An asparagine in a loop of the target, a DUF7793 domain-containing protein, lies where two loops of the starting nanobody meet: CDR1 hydrogen-bonds to it, while CDR2 rests an aromatic ring against it and the neighboring proline.

Target sequence: MAKEIQTEVGYLLQLGPNIAKEVYLVPEVKDIDMVKGHVQKGQEIFGAGGYCLSDIRKLKSISREVREYLKGHSTVIAAAILVNSGLSMMVGNLFIDISRPPYLARVFRKESAALKWLEEQGGILYSE

Starting nanobody sequence: QVQLQESGGGLVQAGGSLRLSCAASGSISGIVQRGWYRQAPGKQRELVAVIFKEYTRYADSVKGRFTISRDNAKNTVYLQMDSLRPEDTAVYYCNAKDRDRPDGGYWGQGTQVTVSS

Predicted starting complex, target first:
């Protein structure tokens, strides 16, 4: 059912009518031009008011300029940030810093827990 | 500017039913999702039910007992609450999430639901 939408930094996957998964497959995002297309495609899938699972398990760094760009273009109600280690946790904290009040952001090690939390916030997954 | 007007709260015996209503008025074209939340004393506000397009979702604690619905002609969402239990006692808030308002949209003032044993 869901189709991967490729971007220069990874891919997007629609998990439900108001939930997207974004996957970063690059170790760094230093340049706003690398991420503009990714952000634009995410906004086109949902518009404002969606829920996001951000898989940053492979991401090692994100520049200040990119963080500020993402902060200015975030339209989600809640974001679950998927990490796999202590290093990913430190990068995950940078993603939490781009959250805007009352925009909720929370870090998870397991995808299933992240999706459950997003549903508790108002996300709706497609039925299997 | 969206106004949400809640009604239908009150006191009910366990096993009883209530129907909450939430009428929306004003600049409603940006509304993308409607829902009901509740907050019991000393607890955090929690999602009860959400409706987005033709899709609905319920908290596990209310599945099979509560039903969210809407009447688009009246810009109104309803929460039918059946088989009420004392643990359903809370202030119930309606919510309307707006694509143009990143802080979670609009909230009603809340209506008290009290379920006595």
């Amino acid at each position: 059912m869901a189709k991967e939408i490729q971007t220069e930094v990874g891919y997007l996957l629609q998990l439900g009518p108001n939930i997207a998964k974004e996957v970063y497959l690059v170790p760094e995002v230093k340049d706003i031009d690398m991420v503009k297309g990714h952000v634009q495609k995410g906004q086109e899938i949902f518009g404002a008011g969606g829920y996001c699972l951000s898989d940053i398990r492979k991401l090692k760094s994100i520049s200040r300029e990119v963080r500020e760009y993402l902060k200015g273009h975030s339209t989600v109600i809640a974001a679950a940030i998927l990490v796999n280690s202590g290093l990913s946790m430190m990068v995950g904290n940078l993603f939490i810093d781009i959250s805007r009040p009352p925009y909720l952001a929370r870090v998870f090690r397991k995808e299933s827990a992240a999706l459950k939390w997003l549903e508790e916030q108002g996300g709706i997954l497609y039925s299997e | 500017q969206v106004q949400l007007q809640e009604s239908g709260g009150g006191l009910v015996q366990a096993g009883g039913s209530l129907r909450l209503s939430c009428a929306a008025s004003g600049s409603i074209s940006g509304i993308v999702q409607r829902g009901w939340y509740r907050q019991a004393p000393g607890k955090q506000r929690e999602l009860v039910a959400v409706i987005f397009k033709e899709y609905t979702r319920y908290a596990d604690s209310v599945k099979g007992r509560f039903t969210i619905s809407r009447d688009n002609a009246k810009n109104t969402v309803y929460l039918q609450m059946d088989s009420l239990r004392p643990e359903d006692t809370a202030v119930y808030y309606c919510n309307a999430k707006d694509r143009d308002r990143p802080d979670g949209g609009y909230w009603g003032q809340g209506t008290q639901v009290t379920v006595s044993s």

Residues are numbered sequentially along each chain, not by an antibody scheme, which makes this asparagine Asn18. The nanobody also reaches the target's acidic helix residues Glu119 and Glu120, the strand residue Tyr51, and the nonpolar loop residues Ala48, Ile77 and Ile124. Every structure and effect described here comes from a computed assessment of the interface, not from measurement.

## Mutant 1

How does the starting nanobody respond to Phe52Leu and Arg57Asn in CDR2, together with Arg99Thr in CDR3?

Result: The mutant underperforms in silico, and the parent sequence, meaning the best design so far, stays as it is. Leu52 still lies against target Pro17 and Asn18, but Asn57 reduces a salt bridge with target Glu119 to a hydrogen bond, and Thr99 hardly reaches target Ala48. These losses may outweigh new contacts from binder Tyr55 to target Tyr126 and from binder Asp60 to target Lys116.

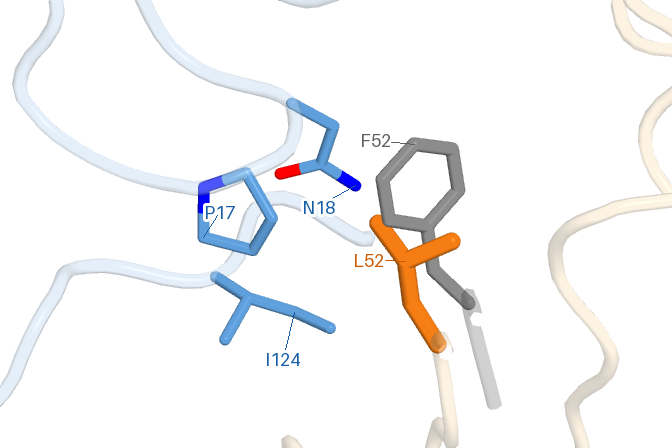
Phe52Leu is shown with the old side chain in gray, the new one in orange, and target Pro17, Asn18 and Ile124 in blue. Here and below, any dashes link polar atoms that lie close in one sampled model; some don't hold up in repeat predictions, and the text doesn't count them.

## Mutant 2

What follows from pairing Arg57Lys in CDR2 with Pro102Arg in CDR3?

Result: The modelled interface improves, and both changes enter the parent sequence. Lys57 keeps the salt bridge to target Glu119 and adds packing against target Ile124, a plausible source of the gain. The binder's old proline only grazes target Val76 and Pro102, while its replacement sits near the like charge of target Arg100, so the contacts show no clear benefit there.

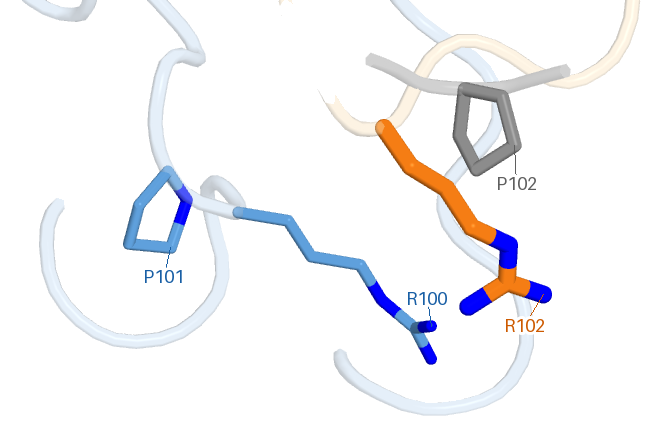
The binder's Pro102Arg is shown beside target Arg100 and Pro101.

## Mutant 3

What is the effect of Val32Ile, Gln33Glu and Arg34Met in CDR1, plus Arg99Leu in CDR3?

Result: The set is predicted to strengthen binding and is carried forward. Ile32 settles against target Gly49 and Ile77, where the shorter valine only brushes the surface. Leu99 covers target Gly49 and Thr75 as well as Ala48, suggesting that this patch suits nonpolar side chains. Glu33 retains the hydrogen bonds to target Asn18 and Tyr51, and now rests on target Gly122 instead of bonding to its backbone. Position 34 has no lasting contact before or after.

Elsewhere, binder Tyr37 and Lys97 gain hydrogen bonds to the backbone of target Glu120 and Gln121, respectively, and binder Arg102 meets target Pro102. No single change can be given the credit.

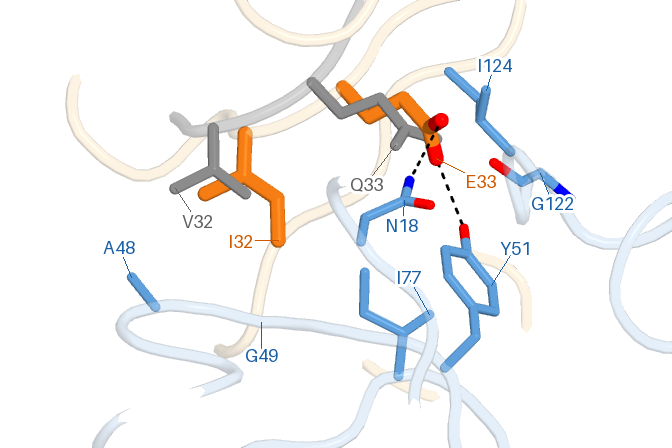
Gln33Glu and Val32Ile are shown with target Asn18, Gly49, Tyr51, Ile77 and Gly122.

## Mutant 4

Where do Ile28Thr and Gly30Pro in CDR1, with Tyr55Trp in CDR2, leave the design?

Result: The combination is predicted to be about neutral and is not kept. Neither CDR1 position engages the target steadily, before or after. The larger ring of Trp55 stays on target Pro17 and adds target Tyr126, while binder Leu99 loses target Gly49, so gain and loss may cancel.

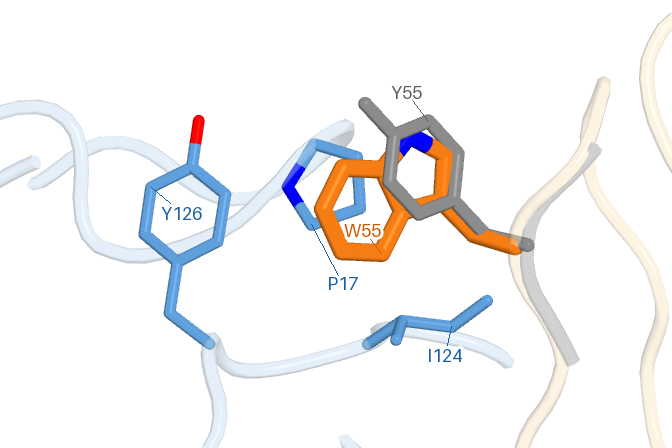
Tyr55Trp is shown with target Pro17, Ile124 and Tyr126.

## Mutant 5

How do Phe52Leu in CDR2 and Leu99Ile in CDR3 fare together?

Result: The modelled interface deteriorates sharply, and the parent sequence stands. Leu52 still touches target Pro17 and Asn18, but Ile99 holds only target Ala48, giving up Gly49 and Thr75. Binder Glu33 loses its hydrogen bond to target Tyr51, Tyr37 its bond to target Glu120, and Lys57 its packing with target Ile124, although Tyr55 gains target Tyr126. Such scattered losses suggest that altered side-chain shapes shift the whole nanobody, even when the chemistry stays nonpolar.

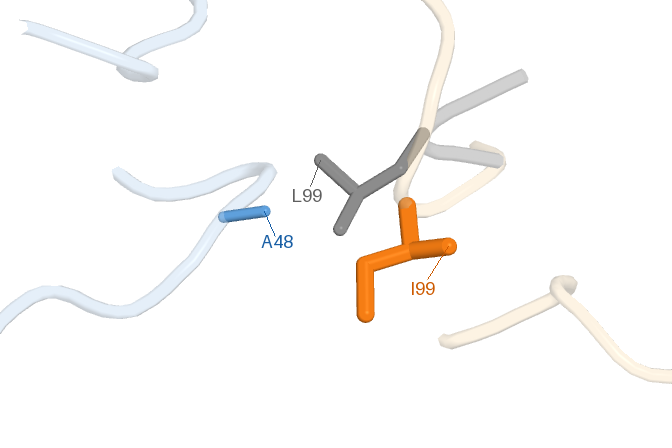
Leu99Ile is shown near target Ala48, with the old binder laid onto the new pose.

## Mutant 6

What happens when Tyr55Trp in CDR2 joins Asp98Thr and Leu99Met in CDR3?

Result: This mutant outperforms the parent sequence in silico and replaces it. Trp55 spans target Pro17 and Ile124, where tyrosine covers only the proline. Flexible, unbranched Met99 keeps target Ala48 and Thr75 but not Gly49, and position 98 has no stable contact in either form. Because Tyr55Trp also appears in the neutral fourth mutant, any benefit from it seems to depend on the accompanying changes.

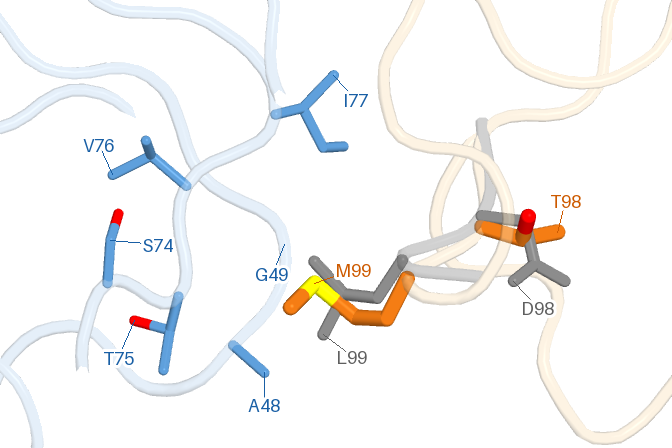
Leu99Met and Asp98Thr are shown with target Ala48, Gly49 and Ser74 through Ile77.

## Mutant 7

What comes of Trp55Leu in CDR2 with Lys97Tyr and Asp103Phe in CDR3?

Result: These changes are predicted to be highly deleterious and are dropped. The mutant cannot be placed reliably on the target, so only the old contacts offer clues. Trp55 covers target Pro17 and Ile124, and Lys97 lies along target Ile77 while bonding to the backbone of target Gln121. A rigid tyrosine may be unable to do both of lysine's jobs. Asp103 only skims target Pro102 and Leu104.

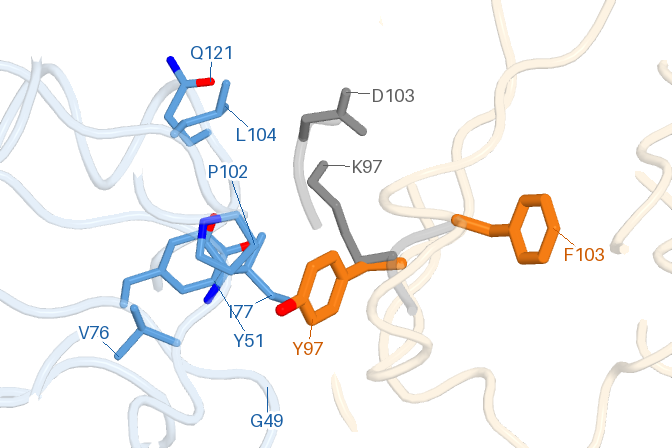
Lys97Tyr and Asp103Phe are laid onto the parent's pose, near target Ile77, Pro102, Leu104 and Gln121.

## Mutant 8

How does the design respond to Trp55Gln in CDR2 and Gly104Ile in CDR3?

Result: The pair is predicted to weaken binding greatly and is not adopted. No dependable pose emerges. Glutamine puts a polar amide where a broad ring covers nonpolar target Pro17 and Ile124. Binder Gly104 has only slight contact with target Leu104, but isoleucine could restrict the shape of CDR3, so either change may be responsible.

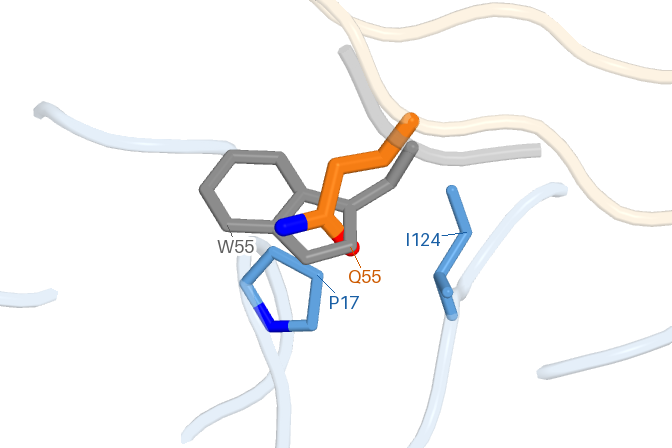
Trp55Gln is shown with target Pro17 and Ile124.

## Mutant 9

What do Ile32Asn in CDR1 and Lys97Leu, Met99Thr and Arg102Met in CDR3 do together?

Result: The mutant underperforms by a wide margin in silico and is set aside, its placement uncertain. In the parent sequence, Arg102 now hydrogen-bonds to the backbone of target Ser74 and Val76 and leans on target Pro102 and Tyr103. Methionine's side chain cannot donate such bonds, nor can leucine's replace the bond from Lys97 to target Gln121. Asn32 and Thr99 also bring polar groups to positions that pack against target Gly49, Ala48 and Thr75, so several causes are possible.

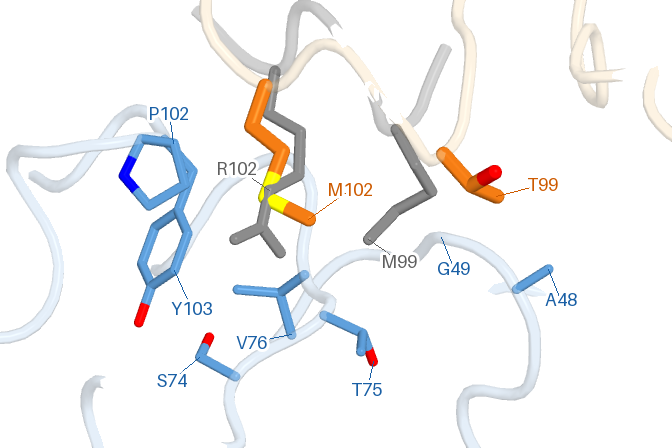
Arg102Met and Met99Thr are shown with target Ala48, Ser74, Thr75, Val76, Pro102 and Tyr103.

## Mutant 10

What is the outcome of Arg102Trp and Gly104Ser, both in CDR3?

Result: The modelled interface deteriorates greatly, and neither change is kept. Trp102 lies against target Pro101 and Pro102 but lacks arginine's bonds to target Ser74 and Val76 and its contact with target Tyr103. Ser104 loses glycine's faint touch on target Leu104. A likely reading is that ring packing cannot make up for the lost hydrogen bonds, though serine may contribute.

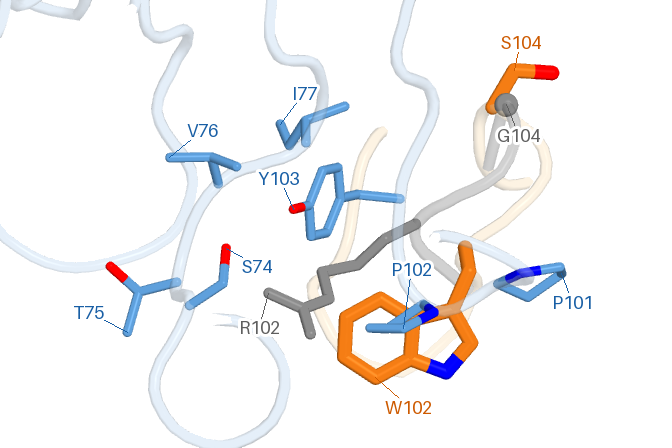
Arg102Trp and Gly104Ser are shown with target Ser74 through Ile77 and Pro101 through Tyr103.

## Mutant 11

How do Ile32Leu, Phe52Leu and Lys97Gly, one in each CDR, affect the design?

Result: They are predicted to be very harmful, so the parent sequence remains. The new contacts are unknown because the pose is unreliable. Glycine removes the side chain that reaches target Ile77 and Gln121, and the two leucines reshape the surfaces that meet target Gly49, Pro17 and Asn18. Disturbing all three loops may leave too little to anchor the nanobody.

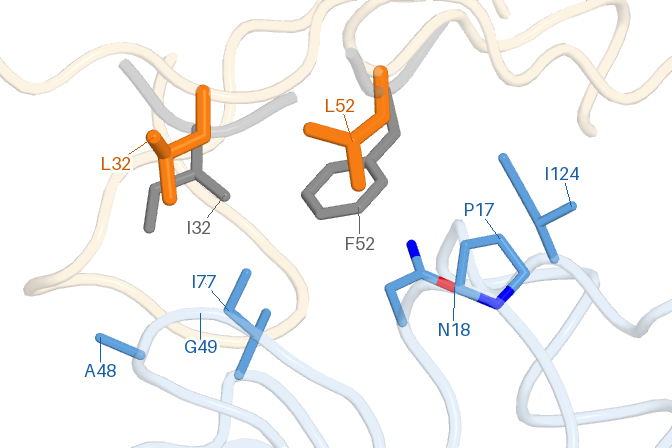
Phe52Leu and Ile32Leu are laid onto the parent's pose, near target Pro17, Asn18, Gly49 and Ile77.

## Mutant 12

What if Phe52Leu in CDR2 comes with Lys97Gly, Arg102Tyr and Asp103Asn in CDR3?

Result: Binding is predicted to weaken severely, and the changes are discarded. No trustworthy arrangement is found. Besides losing the ring beside target Pro17, the binder gives up both basic side chains that bond to the target backbone at Ser74, Val76 and Gln121. These losses probably matter more than that of the lightly engaged Asp103.

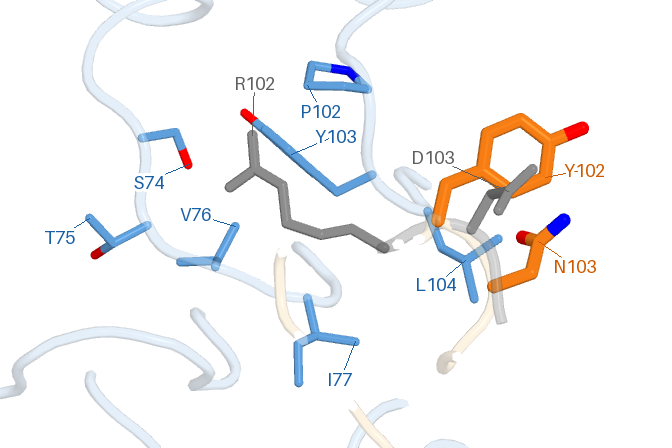
Arg102Tyr and Asp103Asn are laid onto the parent's pose, near target Ser74, Val76, Pro102 and Leu104.

## Mutant 13

How does Trp55Arg in CDR2 fare alongside Arg102Pro and Asp103Asn in CDR3?

Result: This mutant heavily underperforms in silico and is not retained. Its position on the target is unresolved. Arg55 brings a charge to the spot facing nonpolar target Pro17 and Ile124, and proline cannot supply arginine's bonds to target Ser74 and Val76. The starting nanobody docks with that same proline, however, so the reversion may not be the whole explanation.

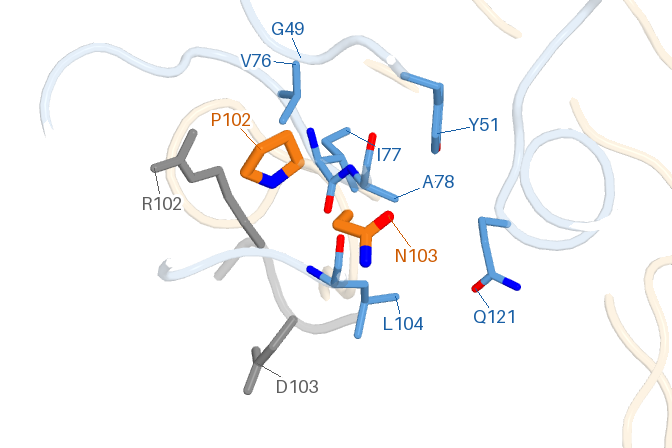
Arg102Pro and Asp103Asn are laid onto the parent's pose, near target Val76, Ile77 and Leu104.

## Mutant 14

What do Phe52Leu in CDR2 and Arg102Gln in CDR3 produce?

Result: The pair is predicted to be strongly deleterious, leaving the parent sequence in place. There is no reliable pose to inspect. Glutamine can donate hydrogen bonds, but it is shorter than arginine and uncharged, and may not reach target Ser74 and Val76. Its effect cannot be separated from the loss of the aromatic ring against target Pro17 and Asn18.

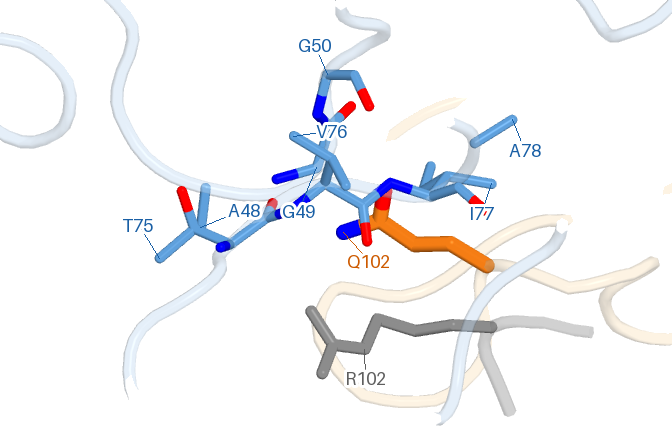
Arg102Gln is laid onto the parent's pose, near target Ala48, Gly49, Thr75, Val76 and Ile77.

## Mutant 15

Where do Phe52Gln and Trp55Arg in CDR2, with Gly104Tyr in CDR3, lead?

Result: The modelled interface deteriorates drastically, and nothing is carried forward. The nanobody finds no convincing placement. Both rings that flank target Pro17 become polar side chains, which plausibly dismantles a hydrophobic cluster. Tyr104 adds bulk where glycine scarcely meets target Leu104.

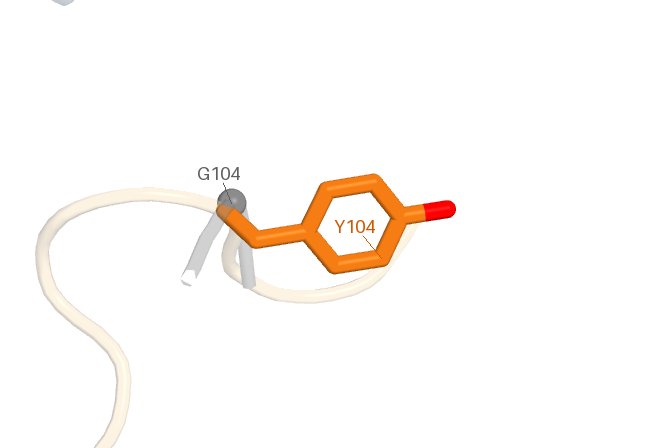
Gly104Tyr is laid onto the parent's pose, with no target residue close enough to draw.

## Mutant 16

What is the effect of Ile32Thr in CDR1, Phe52Tyr in CDR2, and Asp103Glu and Gly104Ile in CDR3?

Result: The changes are predicted to be very harmful and are left out. Thr32 only brushes target Ala48 and Gly49, losing isoleucine's packing, while Tyr52 keeps target Pro17 and Asn18. Glu103 and Ile104 remain marginal, grazing target Pro102 and Ile77, respectively. These modest differences do not explain so large a drop.

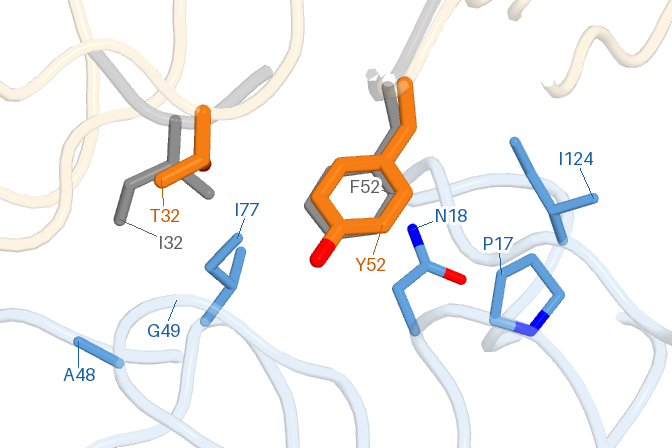
Phe52Tyr and Ile32Thr are shown with target Pro17, Asn18, Ala48 and Gly49.

## The resulting design

Mutant 6 is the best design overall and far outperforms the starting nanobody in silico, with a confidently predicted interface. It carries Val32Ile, Gln33Glu, Arg34Met, Tyr55Trp, Arg57Lys, Asp98Thr, Arg99Met and Pro102Arg.

Final sequence: QVQLQESGGGLVQAGGSLRLSCAASGSISGIIEMGWYRQAPGKQRELVAVIFKEWTKYADSVKGRFTISRDNAKNTVYLQMDSLRPEDTAVYYCNAKTMDRRDGGYWGQGTQVTVSS

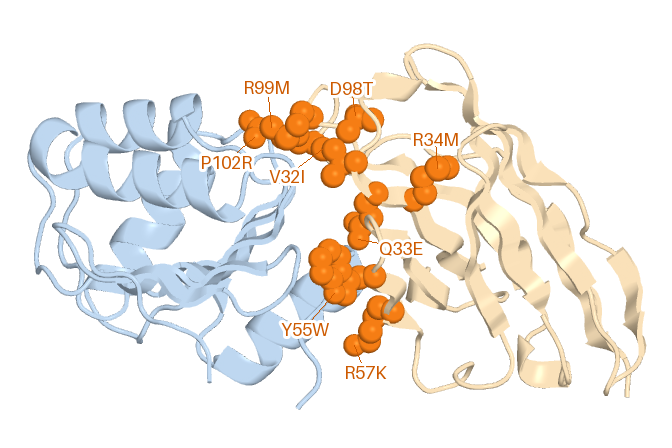
The whole final complex is shown with the target in pale blue, the binder in pale orange, and side chains that differ from the start as orange spheres.

## What this target wants

The predictions favor nonpolar cover on two patches. Binder Phe52 and Trp55 flank target Pro17, while Trp55 and Val50 meet target Ile124. On the second patch, binder Ile32 fits against target Gly49, and methionine or leucine at position 99 reaches target Ala48 and Thr75.

They also favor long polar side chains that both pack and bond. Binder Glu33 pairs with target Asn18 and Tyr51, and Lys57 with target Glu119. Lys97 lies along target Ile77 and, like framework Tyr37, bonds to the backbone of target Gln121. Arg102 holds the backbone of target Ser74 and Val76.

The predictions disfavor mutants that replace binder Phe52, Lys97, Arg102 or the lightly engaged Asp103 and Gly104, remove the ring at 55, make 32 polar, or put threonine or isoleucine at 99. Every mutant combines changes, so these preferences are inferences, and together they point to keeping the aromatic packing and the backbone hydrogen bonds intact.